A helical minibinder against pyridoxamine 5'-phosphate oxidase

A tryptophan stands out on this surface of pyridoxamine 5'-phosphate oxidase from Gammaproteobacteria. It belongs to a short hydrophobic helix, with strands and loops making up the rest of the site, and an 80-residue minibinder lays two helices across it. All structures and effects described here come from a prediction model and may differ from real binding.

Target sequence: MSLKNNWLKIKKTLETCQTSAMHCSIATIHPDGTPHITPVGTVFLRDNQTGYFFDHYANALGENIDHNPNACISAVNVGRWYWFKALLTGQFSAPPGIRLYGKVGPIRPATPEEIELIERRVKPTMWLKGARMLWTDFKYVRDIEFTDYKPVAYPMMMGGMWPATNEGSHSSVR

Starting binder: QFDDDDDADEEFFEAMRRQMLALLFAILLSLGGGGGDDDDDLDEALRAFIDFFRNFPKRILRHYEAATAEEFLRYARRNQ

Predicted starting complex, target first:
């Protein structure tokens, strides 16, 4: 199963999940080998199995990436209506989540186009004072090249949403 | 590839399903209860159901983040 062949479905899944939770989770590795999870609401995916997110200098996430560029972006749908329907019917209506594995690049200035996109994403929340206080200046990004993915799997409720994962998952529930 | 992580996600989702169905069943019993039943039993069942879903995003995020950390460590060790 190819990351490239499934990319549009992967991209839509991550985007839907990030919208429902207002963030993704990015897993990185500390220098001592332990994991670190950072919530990031600024993940953008491109059509070519790459993406980016907004970052700052001098933070734990960046320090971990500079030491070990491997990362996992995970996103899960937390919509209450989505879950109520799924648990009631026994079937997800759309993929419930996804994990993307890849390598994160060095921090760089955002392009004007990237700044426009993040400003558009946050615009609907700017009428809230608390949201305005939380959204920082969007100046820098890190690129990600994705190499692998793993959907959230629950075979009894998935209905074949991800049929090409047999070698990585051995669930034979009928 | 990552069989143990699939099992943990499946166990979590199954537990959530069992809890929700049990709460729905409690509501149905309160609606169909005979003599001696009153609005307090139905109100209690409805409150428990609402509380289950009020905490839902936090429970999902907590589980999924922990599972992701463990799976990512295994992935990183395999691909060193």
């Amino acid at each position: 199963m190819s990351l490239k062949n499934n990319w549009l479905k992967i991209k839509k899944t991550l985007e839907t999940c990030q919208t429902s939770a207002m963030h993704c989770s990015i897993a990185t590795i500390h220098p001592d080998g332990t994991p670190h999870i950072t919530p990031v609401g600024t993940v953008f995916l491109r059509d070519n199995q790459t993406g980016y997110f907004f970052d700052h200098y001098a933070n734990a996430l960046g320090e971990n990436i500079d030491h070990n560029p491997n990362a996992c972006i995970s996103a899960v749908n937390v919509g209450r209506w989505y879950w109520f329907k799924a648990l009631l019917t026994g079937q997800f209506s759309a993929p419930p989540g996804i994990r993307l594995y890849g390598k994160v690049g060095p921090i760089r200035p955002a392009t004007p186009e990237e700044i426009e996109l993040i400003e558009r994403r946050v615009k609907p929340t700017m009428w809230l004072k608390g949201a305005r206080m939380l959204w920082t200046d969007f100046k820098y990004v890190r690129d990600i090249e994705f190499t692998d993915y793993k959907p959230v799997a629950y075979p009894m409720m998935m209905g074949g949403m991800w049929p090409a994962t047999n070698e990585g998952s051995h669930s034979s529930v009928r | 590839q990552f069989d143990d992580d699939d099992d943990a996600d499946e166990e979590f989702f199954e537990a959530m399903r069992r809890q929700m169905l049990a709460l729905l069943f409690a509501i149905l019993l309160s609606l169909g209860g005979g003599g001696g039943d009153d609005d307090d039993d139905l109100d209690e069942a409805l409150r428990a159901f609402i509380d289950f879903f009020r905490n839902f995003p936090k429970r999902i995020l907590r589980h999924y983040e922990a599972a992701t950390a463990e799976e990512f460590l295994r992935y990183a060790r395999r691909n060193q």

Each step modifies the parent sequence, meaning the best design so far. Substitutions are always in the binder.

Step 1 combines F2->L, D9->N and F53->H. F2 has no lasting target contact, D9 grazes the target's R99, V152 and A153, and F53 lies against target F84 while its backbone hydrogen bonds to target R80. The predicted affinity trails the parent's by a wide margin. The model cannot place the variant reliably, and this step alone cannot separate the substitutions.

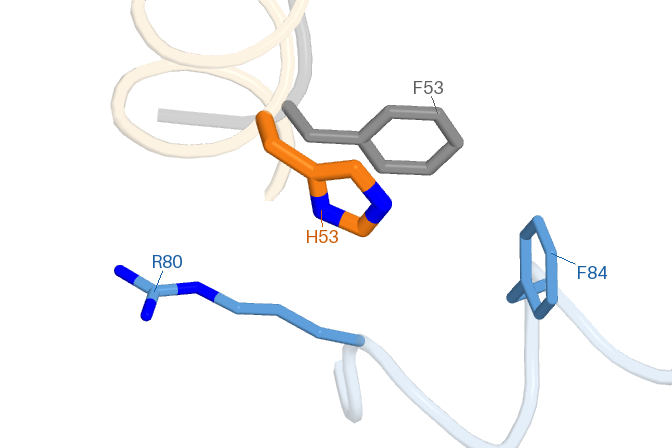
F53->H beside target R80 and F84, with the old side chain gray, the new one orange and target residues blue. Dashes in these pictures mark polar contacts in a single prediction; some don't hold up in repeat predictions, and the text doesn't count them.

Step 2 makes M20->F, where methionine rests on the target helix at F84, L87 and L88. Modelled affinity probably stays level. Phenylalanine meets the same residues, suggesting that either hydrophobic side chain covers this patch adequately. The parent stays.

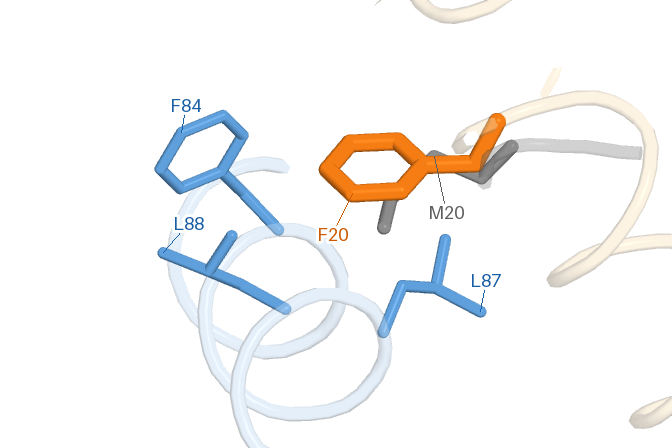
M20->F with target F84, L87 and L88.

Step 3 makes F2->E, F13->Y and Y64->E. F2 is free of steady contacts, F13 sits among target W83, F92 and Y154, and Y64 covers target V76 and V152. The predicted change in binding is a large decrease, with no dependable pose. A hydroxyl in an aromatic cluster and a charge against valines are both plausible costs, but neither is isolated.

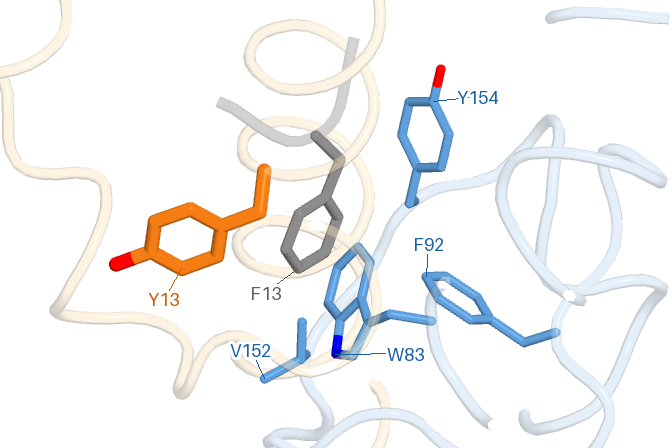
F13->Y, laid onto the earlier design's pose, with target W83, F92, V152 and Y154.

Step 4 makes L21->I at a position with no persistent target contact. The variant roughly ties with the parent on computed affinity and is not kept. Isoleucine also stays off the target. Binder D6 gains contact with target P155, and binder F56 with target R80, without evident benefit.

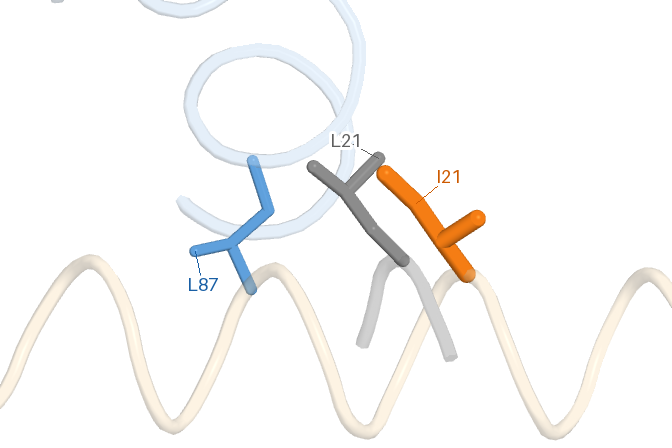
L21->I with target L87.

Step 5 combines L24->M, F49->V and L61->F. L24 brushes target L88, F49 leans on target F84, and L61 touches target H23 and V78. The set is predicted to be very detrimental to binding, and the pose becomes uncertain. Valine may be too short to reach F84, or phenylalanine too bulky beside V78.

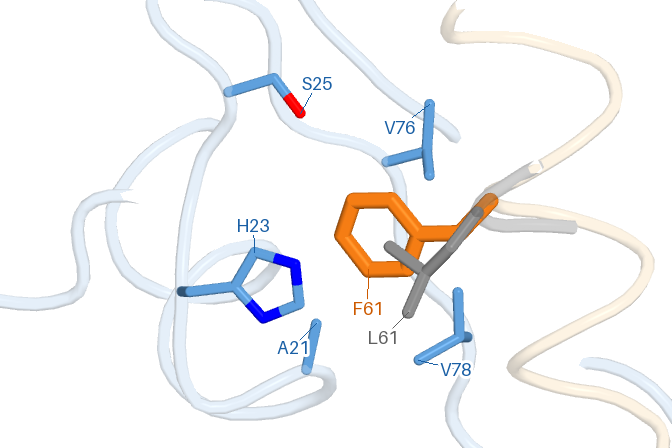
L61->F with target A21, H23, S25, V76 and V78.

Step 6 makes D6->T, D9->I and Y75->E. D6 lightly touches target K150, D9 skims target R99, V152 and A153, and Y75 rests against target Y101. Expected affinity falls far short of the parent's, and no reliable complex emerges. Losing acids near basic residues could contribute, as could replacing an aromatic contact with a charge.

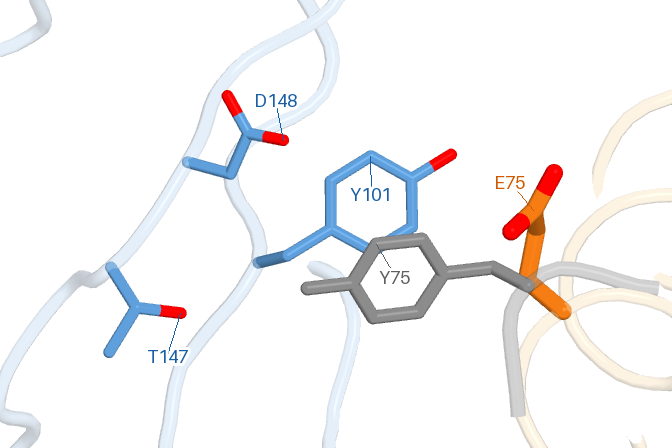
Y75->E with target Y101, T147 and D148.

Step 7 pairs D6->T, at the edge of target K150, with P57->E and F72->H. P57 lies on target V78 and R80, while F72 nestles among target A27, T28, I29, N70, A71, C72 and Y101. Modelled affinity probably sinks far below the parent's, again without a trustworthy pose. Polar replacements seem ill suited to the largely nonpolar contacts at 57 and 72, though no single substitution can be blamed.

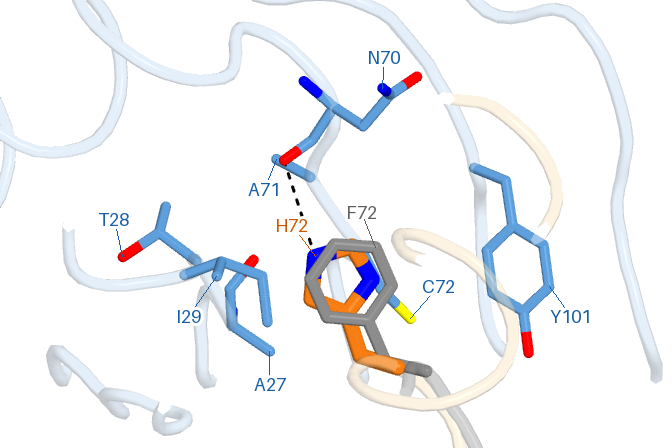
F72->H with target A27, T28, I29, N70, A71, C72 and Y101.

Step 8 shortens an acid with E10->D. E10 lies against target Y154. The predicted change in binding is essentially none, so the parent stands. Aspartate touches target P155 and M156 instead, and binder F49 loses target F84. This loop appears to accept either acid.

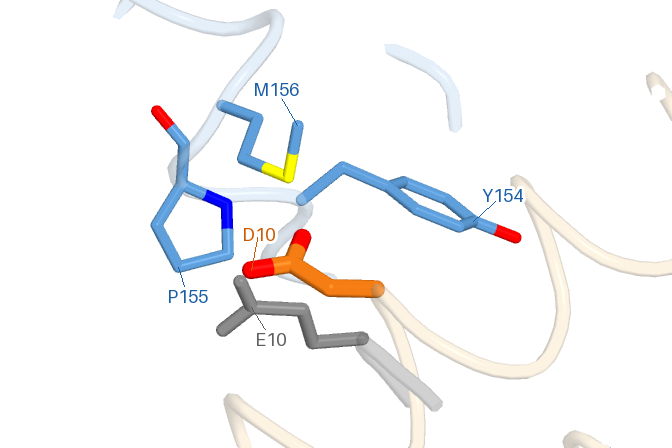
E10->D with target Y154, P155 and M156.

Step 9 tests F53->H alone, replacing the ring that meets target F84 beside the backbone bond to target R80. The variant loses heavily on predicted affinity and cannot be placed with confidence. Since histidine has the same backbone, the likely problem is its smaller, more polar ring against F84. This substitution could account for step 1 by itself.

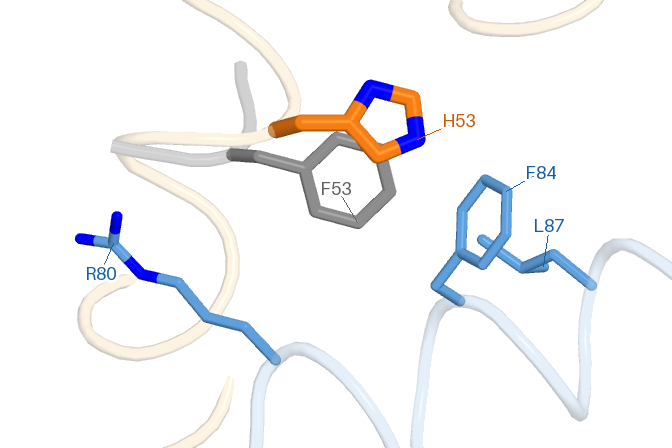
F53->H with target R80, F84 and L87.

Step 10 makes F2->I in the binder's opening loop, where phenylalanine holds no steady contact. It is predicted to be about neutral for binding and is set aside. Isoleucine only grazes target K150, consistent with a peripheral position.

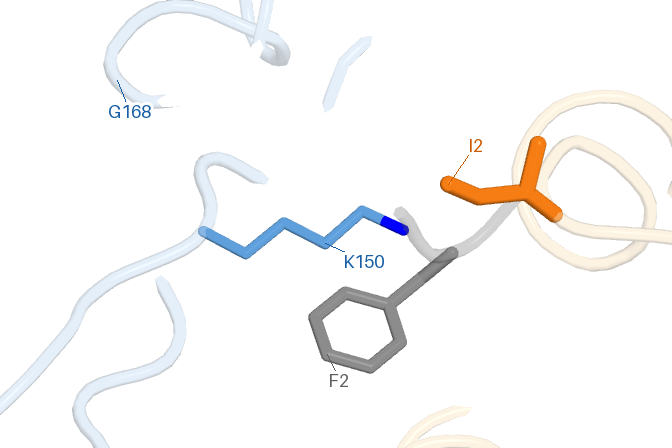
F2->I with target K150 and G168.

Step 11 makes I60->L, where isoleucine contacts target V78 and W83. The predicted affinity exceeds the parent's, and this variant becomes the parent sequence. Leucine keeps both partners, and binder R17 gains a hydrogen bond to the backbone of target L88. Leucine branches farther from the backbone and favors helices, which may let the binder seat better against the tryptophan.

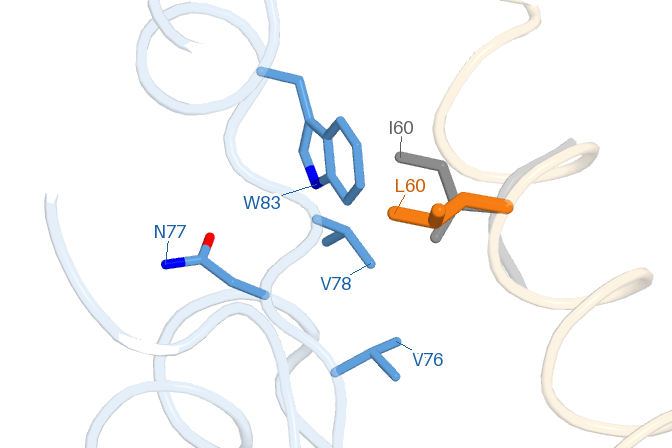
I60->L with target V76, N77, V78 and W83.

Step 12 adds a hydroxyl with F56->Y. F56 lies against target W83 and L87. Computed affinity probably drops below the parent's, so phenylalanine stays. Tyrosine hydrogen bonds to the target backbone at V78, G79 and R80 and touches R80 and W83, but both it and binder M16 lose target L87. The new bonds may not repay the cost of stripping water from polar groups and disturbing the packing.

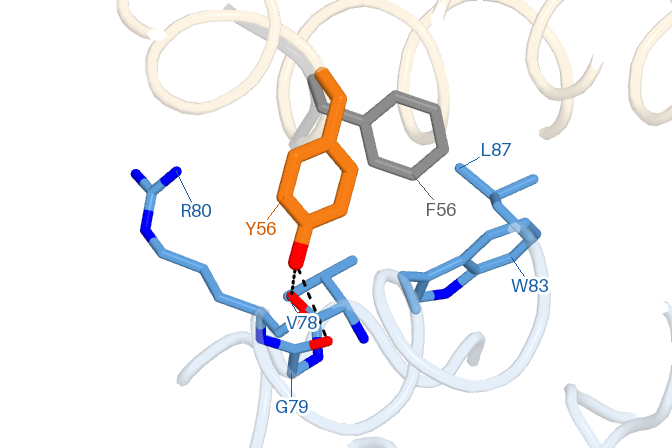
F56->Y with target V78, G79, R80, W83 and L87.

Step 13 combines M20->F, L24->F and A69->K. M20 covers target F84, L87 and L88, L24 just reaches F84 and L88, and A69 sits on target P35. The predicted change in binding is a decrease, and the set is dropped. F20 keeps its partners, F24 meets L88, and K69 touches P35 and target I37. However, binder F13 loses target A86, and binder M16 and F52 lose L87. M20->F was neutral on the earlier parent, so the other substitutions or their combined bulk may be displacing the binder.

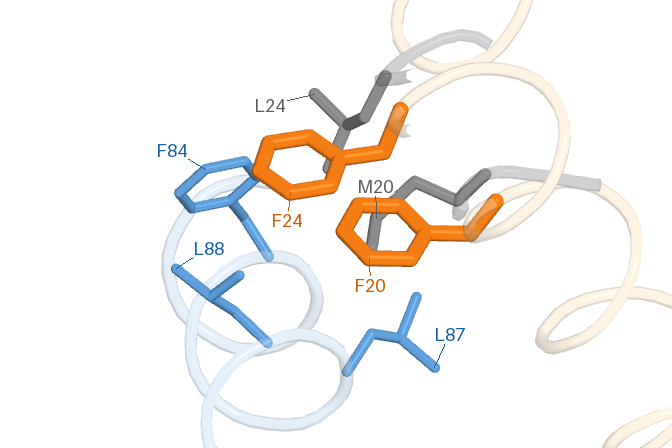
M20->F and L24->F with target F84, L87 and L88.

Step 14 removes a hydroxyl with Y64->F, where tyrosine covers target V76 and V152. The variant loses on modelled affinity and is not kept. Phenylalanine retains both valines, so local contacts do not explain the result. Binder F13 does trade target A86, L87 and M157 for V152 and A153, hinting at a less favorable seating.

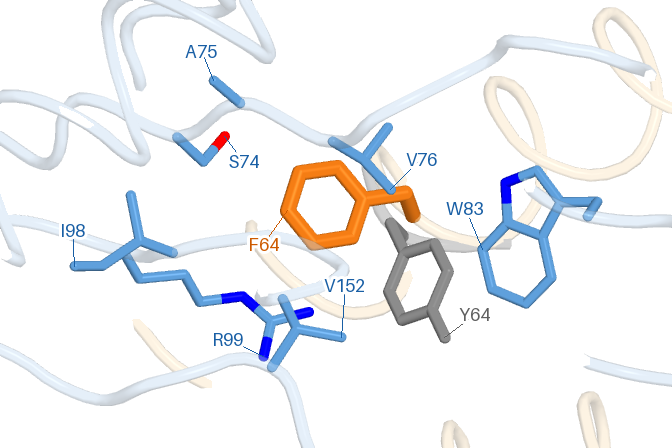
Y64->F with target S74, A75, V76, W83, I98, R99 and V152.

Step 15 makes D9->N, L61->I and N79->L. In the current parent, D9 forms a salt bridge with target R99, L61 touches target H23 and V78, and N79 has no steady contact. Together they are predicted to be beneficial for binding, and all are carried forward. N9 hydrogen bonds to the backbone of target A153 and lies against Y154, I61 keeps only V78, and L79 brushes target N70. Binder E10 gains packing and a hydrogen bond to the backbone at target M156. Salt bridges from binder D6 to target K150 and binder E71 to R99 disappear, as does binder F56's contact with target L87. A closer grip on the Y154 loop may outweigh these losses, but no substitution earns the credit alone.

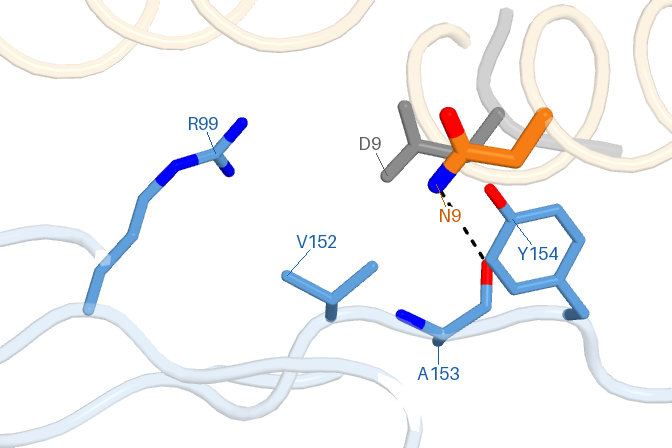
D9->N with target R99, V152, A153 and Y154.

This variant, carrying D9->N, I60->L, L61->I and N79->L, is the best overall. Its modelled interface is confident, and its predicted binding is far better than the starting design's.

Final binder: QFDDDDDANEEFFEAMRRQMLALLFAILLSLGGGGGDDDDDLDEALRAFIDFFRNFPKRLIRHYEAATAEEFLRYARRLQ

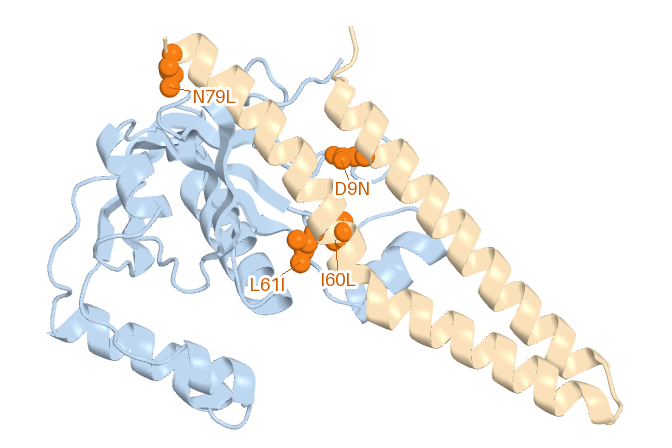
The final complex, with the target pale blue, the binder pale orange and side chains that differ from the start as orange spheres.

The predictions favor a hydrophobic face against the target's W83 helix, supplied by binder F13, M20, F49, F53, F56 and L60. Single substitutions support phenylalanine over histidine at 53, phenylalanine over tyrosine at 56, leucine over isoleucine at 60, and tyrosine over phenylalanine at 64, beside target V76 and V152. Position 20 accepts methionine or phenylalanine, while 2 and 21 are indifferent to the isoleucine swaps tried. Binder F13, P57, F72 and Y75 look worth keeping, although they were changed only in combinations.

Around that core, the best model uses polar side chains: binder N9, E10 and R17 bond to the target backbone, and acids at 3, 5 and 71 pair with target K150 or R99. The predictions argue against adding polarity at 53 or 56 and, more tentatively, against piling bulk near target L88 or charging the aromatic contacts. An extra hydrogen bond is no assurance of better predicted binding here.